Scientist: An aspartate on one helix of our target, bacterial 2-amino-4-hydroxy-6-hydroxymethyldihydropteridine pyrophosphokinase, takes hydrogen bonds from two tyrosines of a nanobody.

The target is: MTSAALAFGSNLGDSAGMIGRAIEALDAMTGVSVTARSSLYATPPWGVEDQPDFVNACALVETGLAPLELLIACKDLEAALGRMPGERWGPRFIDIDVLWMDGVSVESERLTLPHPRMTERAFVLVPLTEIAPELIVGGRAVADWVSSVEAGGIRKLTD

The starting nanobody is: EVQLVESGGGVVQPGGSLRLSCAASGFTFDTNVDYWYRQAAGIERELIAAIYSRDYTFYVDSVKGRFTISRDNSENTMYLQMNSLRAEDTGLYYCARREVTEDDLDLSERGPSWGQGTLVTVSS

Modelled complex:
């Protein structure tokens, strides 16, 4: 079993419910166990002002899946959750990224771990700091990285 | 040539059971993710179960606790045990296989390989 950090994003429909269902579905897989989950955060859209706010969260898991298989499972889950029950119009948006796996450094066309842009993104760092402030990425703790980025407009959803 | 052939479909009463089989041939990699999908009339195919290395499994909520995906790698066959069947389980059931490889530009573009489907009808 290996520890991994995952990021979740949604900005369509019931975004908070979608993220909750994604985390529950991951915990229900054999070979994956959720060990921590952050609060949900509302995040302003990056660069394009006419998109709705994102809801973001992070989770820690223990997994027996290899890095590429974990990515495949996350993408399978995105596909499974993207359809509304009883309605065929438009998939719900859910994005699930693999950020980091303990002891794993991978650079390939499909997977780079640790995620190359995680230390630049407040919408990753803020929720990740809540559950893993001491996690080391690029030689620095996540709590240190978060103090170096602009986090204006990101707010915790308390409900 | 890669090939997936489903069997075991049929007509069953609500609350009944069926076991689907999928025979795979022509695949070159030993590590695969195997899937069952279903397609009701007028609806796109939906993933219902997946099986990963070490036989780790995933199920969508609508089938969890009722369906079991499994495989026998020595026979190159995967299965779906379907219990407590309901009318809404009626549809074409497809097996699918995704080869897992580190050199895999084809994985991102190609998607999994598909069988031709086996029909399951749940009616009274």
């Amino acid at each position: 079993m290996t520890s991994a950090a995952l990021a979740f994003g949604s900005n369509l429909g019931d975004s908070a419910g979608m993220i909750g269902r994604a985390i529950e579905a991951l915990d229900a897989m054999t070979g994956v166990s959720v060990t921590a989950r952050s609060s949900l955060y509302a995040t302003p859209p990056w660069g394009v002002e006419d998109q709705p706010d994102f809801v973001n969260a992070c989770a820690l898991v223990e997994t027996g899946l290899a890095p590429l298989e974990l990515l495949i499972a996350c993408k399978d889950l995105e596909a499974a959750l993207g359809r509304m029950p009883g309605e065929r119009w438009g998939p719900r948006f859910i994005d699930i990224d693999v950020l980091w796996m303990d002891g794993v450094s991978v650079e390939s066309e499909r997977l780079t771990l640790p995620h190359p842009r995680m230390t630049e993104r407040a919408f990753v760092l803020v929720p990740l700091t809540e559950i893993a402030p001491e996690l080391i990425v690029g030689g620095r703790a996540v709590a240190d990285w978060v103090s170096s980025v602009e986090a204006g407009g990101i707010r915790k959803l308390t409900d | 040539e890669v090939q997936l052939v489903e069997s075991g479909g049929g007509v069953v009463q609500p609350g009944g059971s069926l076991r689907l089989s999928c025979a795979a041939s022509g695949f070159t990699f030993d590590t695969n993710v195997d899937y069952w999908y279903r397609q009701a009339a007028g609806i796109e195919r939906e993933l219902i179960a997946a099986i990963y290395s070490r036989d780790y499994t995933f199920y969508v909520d609508s089938v969890k606790g009722r369906f079991t995906i499994s495989r026998d790698n020595s026979e190159n066959t995967m299965y779906l045990q379907m219990n407590s069947l309901r009318a809404e389980d009626t549809g074409l059931y497809y097996c699918a296989r995704r080869e897992v490889t580190e050199d895999d530009l084809d994985l991102s573009e190609r998607g999994p390989s598909w069988g031709q489907g086996t029909l399951v009808t749940v009616s009274s």

How do they meet?

Colleague: Every structure and outcome here is computed, not measured. Numbering runs sequentially along each chain, without an antibody scheme. That aspartate, target Asp76, pairs with binder Tyr35 and Tyr52. CDR2 covers the target's surface around Met29 and Leu65, while CDR3 reaches its Leu68, Ile72 and Glu109.

Scientist: Take the binder with threonine in place of Tyr52, valine in place of Tyr56 and isoleucine in place of Leu105. What happens?

Colleague: Besides bonding to Asp76, Tyr52 rests against target Met29, Leu65 and Ala73. Tyr56 covers target Thr30, Gly31, Gly64 and Leu65, and Leu105 meets target Glu109. The predicted effect is strongly negative, with no reliable placement of the binder. Losing two rings may be responsible, but no mutation is isolated.

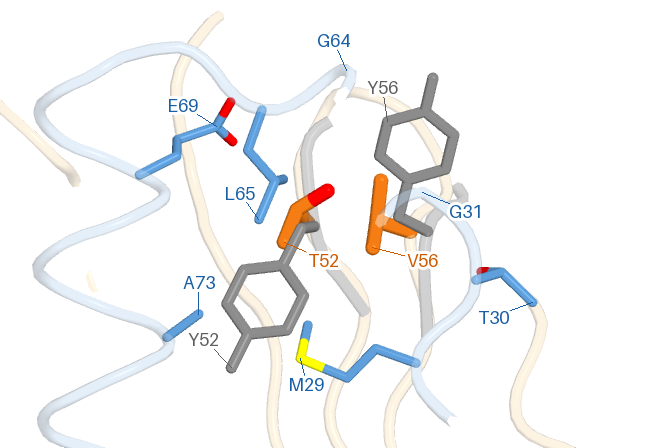
Threonine in place of Tyr52 and valine in place of Tyr56, overlaid on the earlier pose, with old side chains gray, new ones orange and target residues, including Met29 and Leu65, blue. Here and below, any dashes link polar atoms that lie close in one sampled model; the description keeps to bonds found in a majority of the models.

Scientist: And lysine in place of Thr57?

Colleague: Thr57 hydrogen-bonds to target Thr30, partly backbone to backbone. Here the predicted effect is negative. Lysine still bonds to Thr30 but loses the backbone pairing, so its long side chain may disturb the alignment.

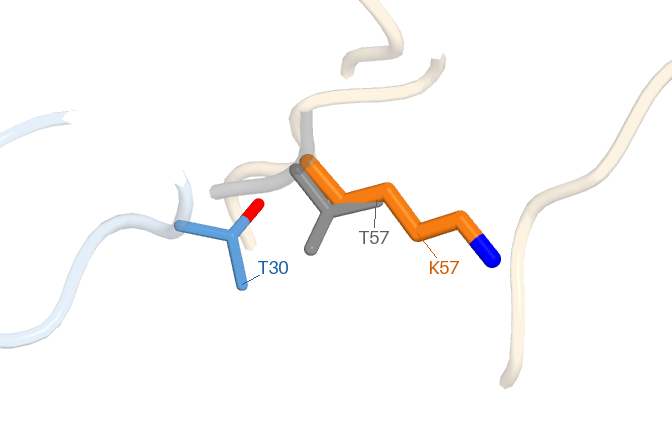
Lysine in place of Thr57, beside target Thr30.

Scientist: What about phenylalanine in place of Tyr52, serine in place of Thr57 and tyrosine in place of Glu102?

Colleague: Tyr52 and Thr57 bond to target Asp76 and Thr30 respectively, and Glu102 has no steady partner. The prediction is strongly negative, and no dependable pose emerges. The missing Tyr52 hydroxyl is one suspect among several.

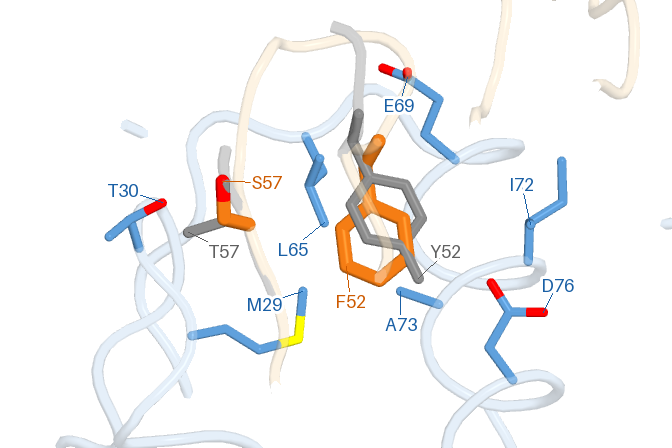
Phenylalanine in place of Tyr52 and serine in place of Thr57, overlaid on the earlier pose near target Thr30 and Asp76.

Scientist: Isoleucine in place of Phe58, leucine in place of Thr101 and tryptophan in place of Leu107?

Colleague: Phe58 sits against target Met29, Leu77 and Ala80, Thr101 grazes Leu68, and Leu107 leans on Ile72. Together the mutations have a large negative predicted effect, leaving the complex unresolved. Reshaping two hydrophobic contacts may spoil the fit.

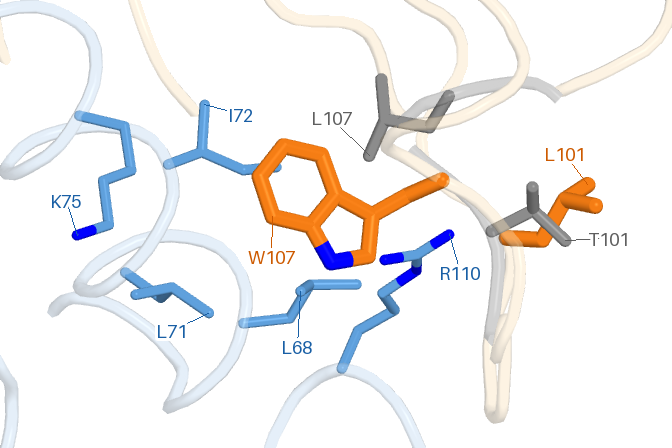
Tryptophan in place of Leu107 and leucine in place of Thr101, near target Leu68 and Ile72.

Scientist: Leucine in place of Tyr56, with tryptophan in place of both Arg98 and Thr101?

Colleague: Tyr56 covers the target's Gly31 and Gly64, Arg98 contacts its Ile72, and Thr101 brushes its Leu68. The modelled effect is strongly negative. With no trustworthy pose, contacts cannot say which mutation matters.

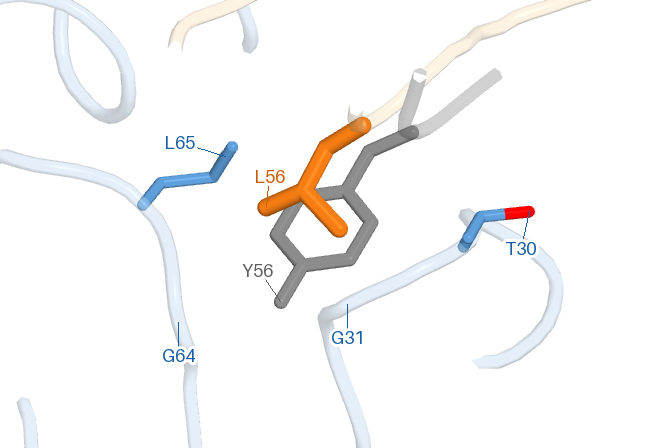
Leucine in place of Tyr56, near target Thr30, Gly31, Gly64 and Leu65.

Scientist: Isoleucine in place of Tyr52, aspartate in place of Tyr56 and leucine in place of Phe58?

Colleague: These rings cover the patch around target Met29 and Leu65. Replacing them is predicted to be strongly negative. The binder has no convincing placement, plausibly because so much aromatic surface disappears.

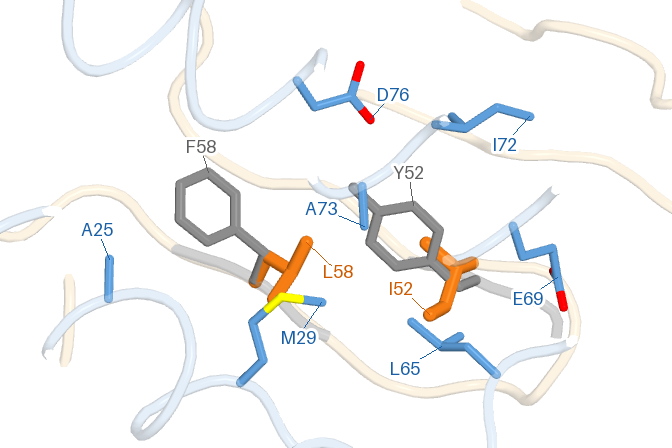
Isoleucine in place of Tyr52 and leucine in place of Phe58, overlaid on the earlier pose near target Met29 and Asp76.

Scientist: How does glycine in place of Thr101 fare?

Colleague: That CDR3 threonine only skims target Leu68. The predicted effect is positive, and this variant becomes the current lead. Glycine makes no steady contact, so the contacts don't explain the gain.

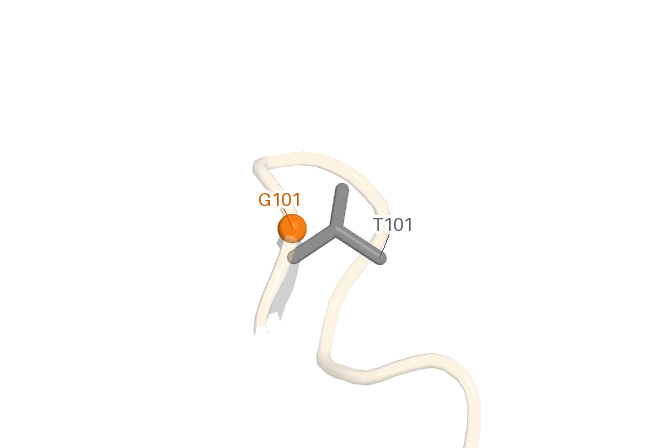
Glycine in place of Thr101, with no target residue close enough to draw.

Scientist: On that lead, alanine in place of Phe29, tyrosine in place of Asp104 and leucine in place of Pro112?

Colleague: Of these binder residues, only Asp104 has a steady partner, target Ser108. The prediction is positive, so all three mutations join Gly101 in the current lead. Tyr104 lies against target Glu109, and binder Leu105 gains contact with target Arg110. Removing a negative charge near Glu109 could help, though the credit belongs to the group.

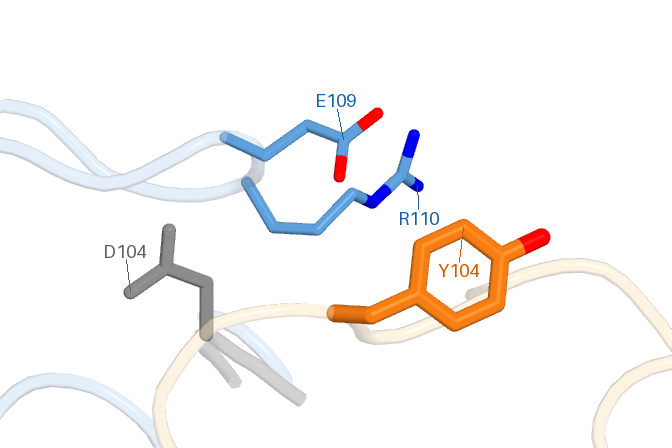
Tyrosine in place of Asp104 near target Glu109 and Arg110, with the old binder overlaid on the new pose.

Scientist: Leucine in place of Thr31, tryptophan in place of Tyr56 and lysine in place of Asp103?

Colleague: Binder Thr31 and Asp103 lightly touch target Glu69 and Glu109 respectively, while Tyr56 covers its usual patch. The computed effect is negative. Leu31 settles against Glu69, Trp56 keeps tyrosine's partners, and Lys103 brushes Glu109 and Arg110. Binder Ile43 gains target Arg88, but binder Leu107 loses Ile72, which may outweigh the additions.

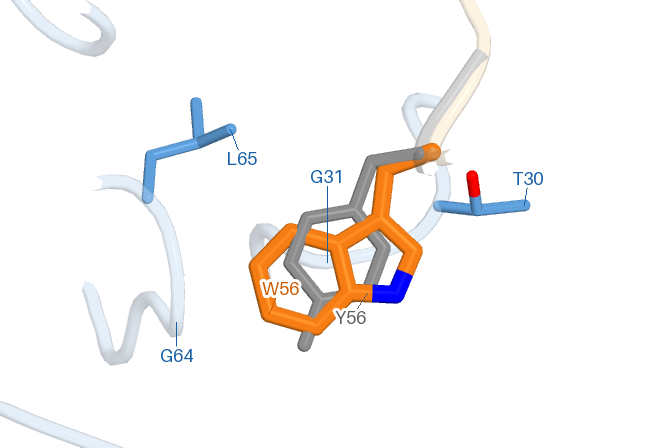
Tryptophan in place of Tyr56, near target Thr30, Gly31, Gly64 and Leu65.

Scientist: What about threonine back in place of Gly101?

Colleague: In the current lead, glycine just reaches target Leu68. The predicted effect is neutral, so glycine stays. Threonine touches Leu68 just as lightly, and glycine's earlier advantage may depend on the surrounding sequence.

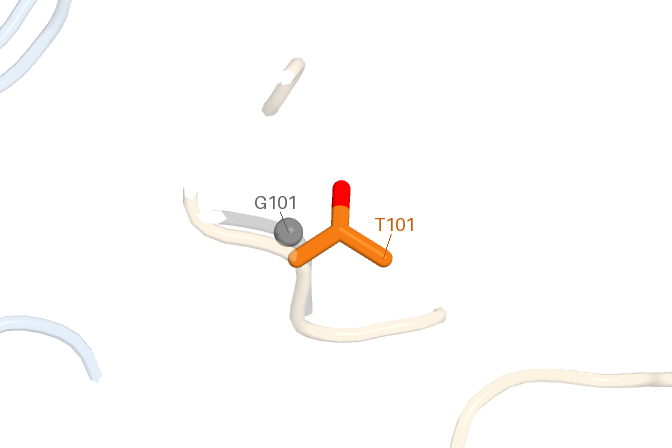
Threonine in place of Gly101, with no target residue near enough to show.

Scientist: Alanine in place of Thr57?

Colleague: This is target Thr30's hydrogen-bonding partner again. The prediction is essentially unchanged, and the lead keeps threonine. Alanine preserves the bonds, suggesting that the backbone pairing, which lysine loses, matters more than the hydroxyl.

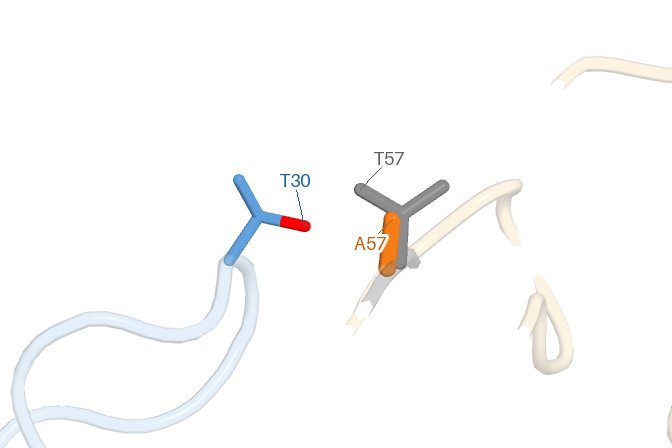
Alanine in place of Thr57, beside target Thr30.

Scientist: Asparagine in place of Phe58?

Colleague: The ring spans target Met29, Leu77 and Ala80. A negative effect is predicted. Asparagine retains only Met29, and binder Leu105 loses a backbone hydrogen bond to target Arg110. A small amide probably covers this greasy patch poorly.

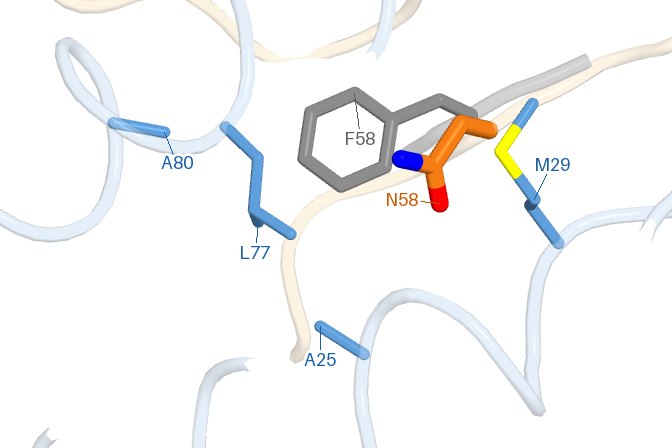
Asparagine in place of Phe58, near target Met29, Leu77 and Ala80.

Scientist: And isoleucine in place of Phe58, alone?

Colleague: Starting from the same ring contacts, the predicted effect is strongly negative. Isoleucine keeps target Met29 and Leu77, while binder Val60 picks up Ala80. Hydrophobicity alone seems insufficient, though the contacts don't explain why it fares worse than asparagine.

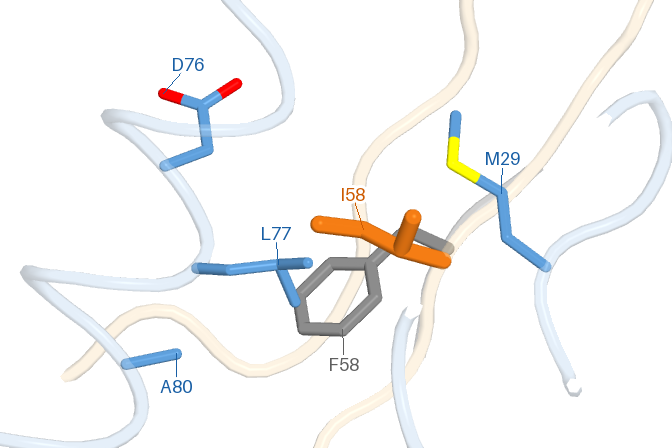
Isoleucine in place of Phe58, near target Met29, Leu77 and Ala80.

Scientist: Arginine in place of Tyr52?

Colleague: Tyrosine bonds to target Asp76 while nestling among Met29, Leu65 and Ala73. This mutation is strongly negative in the prediction, with no credible pose. Arginine could in principle pair with aspartate, but its charge probably suits those nonpolar neighbours badly.

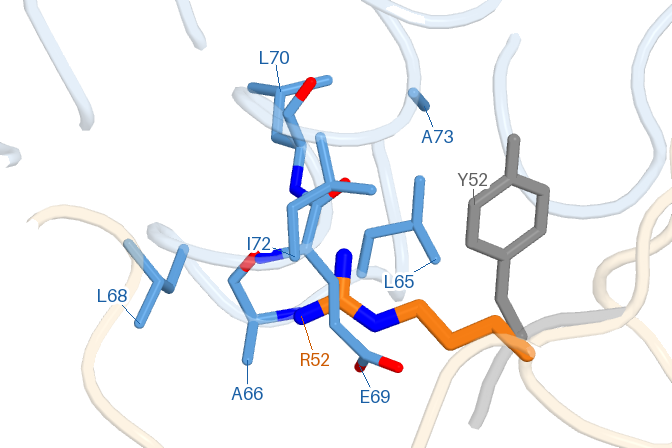
Arginine in place of Tyr52, overlaid on the earlier pose near target Leu65, Glu69 and Ala73.

Scientist: Glutamine in place of Asp106?

Colleague: Asp106 grazes target Arg110. The modelled effect is neutral, and the lead stands. Glutamine's contact is equally faint, suggesting a peripheral position. Binder Arg98 gains a salt bridge to target Asp76 without evident benefit.

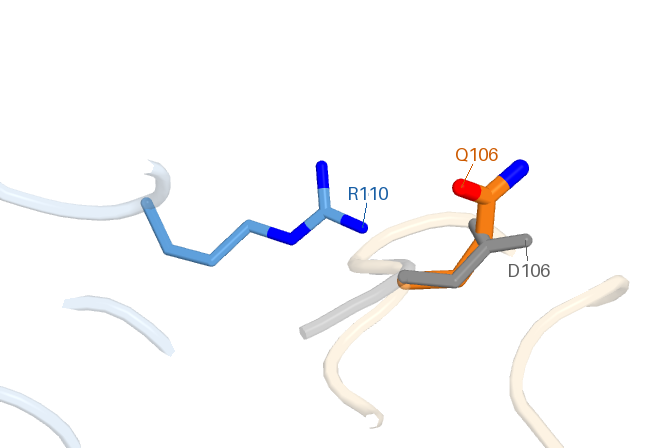
Glutamine in place of Asp106, beside target Arg110.

Scientist: Asparagine in place of Tyr56?

Colleague: Tyrosine lies across target Thr30, Gly31, Gly64 and Leu65. The predicted effect is large and negative. Asparagine bonds to Thr30's backbone and touches Thr30 and Leu65, but leaves both glycines. The pose shifts, and binder Leu105 loses its backbone bond to target Arg110. Glycines expose flat backbone, which probably suits a broad ring.

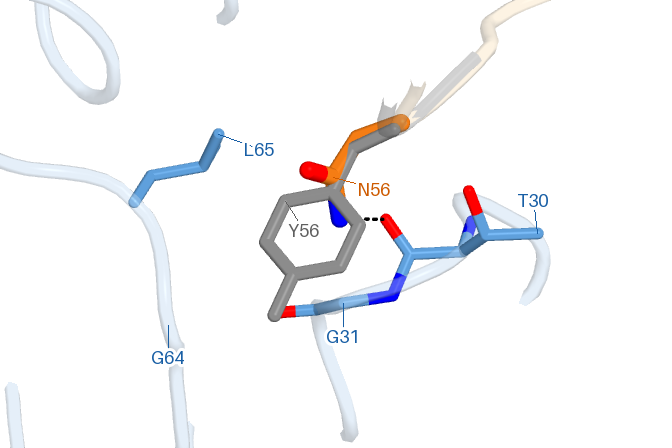
Asparagine in place of Tyr56, near target Thr30, Gly31, Gly64 and Leu65.

Scientist: Which design comes out best?

Colleague: The one carrying Ala29, Gly101, Tyr104 and Leu112. Against the start, the predicted effect is strongly positive, and the interface is confidently modelled.

Its sequence is: EVQLVESGGGVVQPGGSLRLSCAASGFTADTNVDYWYRQAAGIERELIAAIYSRDYTFYVDSVKGRFTISRDNSENTMYLQMNSLRAEDTGLYYCARREVGEDYLDLSERGLSWGQGTLVTVSS

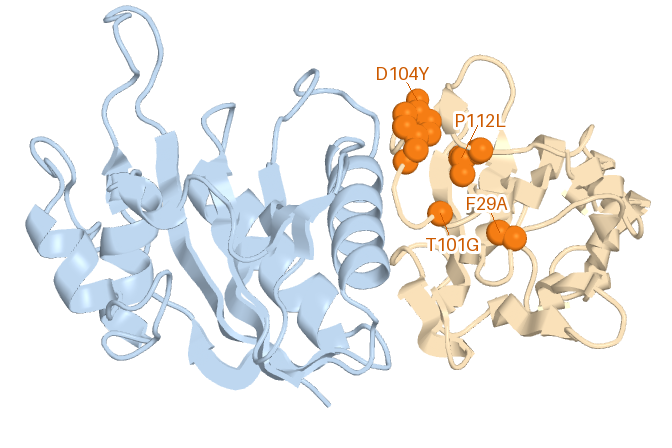
The whole final complex, with the target pale blue, the binder pale orange and side chains that differ from the start as orange spheres.

Scientist: So what does this target want from a binder?

Colleague: The predictions favor an aromatic CDR2: Tyr52 combining packing with a bond to target Asp76, Tyr56 across the target's glycines, and Phe58 on its Met29, Leu77 and Ala80. Binder position 57 accepts threonine or alanine, both preserving backbone pairing with target Thr30.

In CDR3, the favored design puts Tyr104 against target Glu109, and Leu105 and Leu107 against the helix bearing target Ile72, although their separate contributions are unknown. Binder positions 101 and 106 appear more forgiving. The predictions argue against lysine at 57, arginine at 52, and trading the CDR2 rings for smaller side chains, even hydrophobic ones.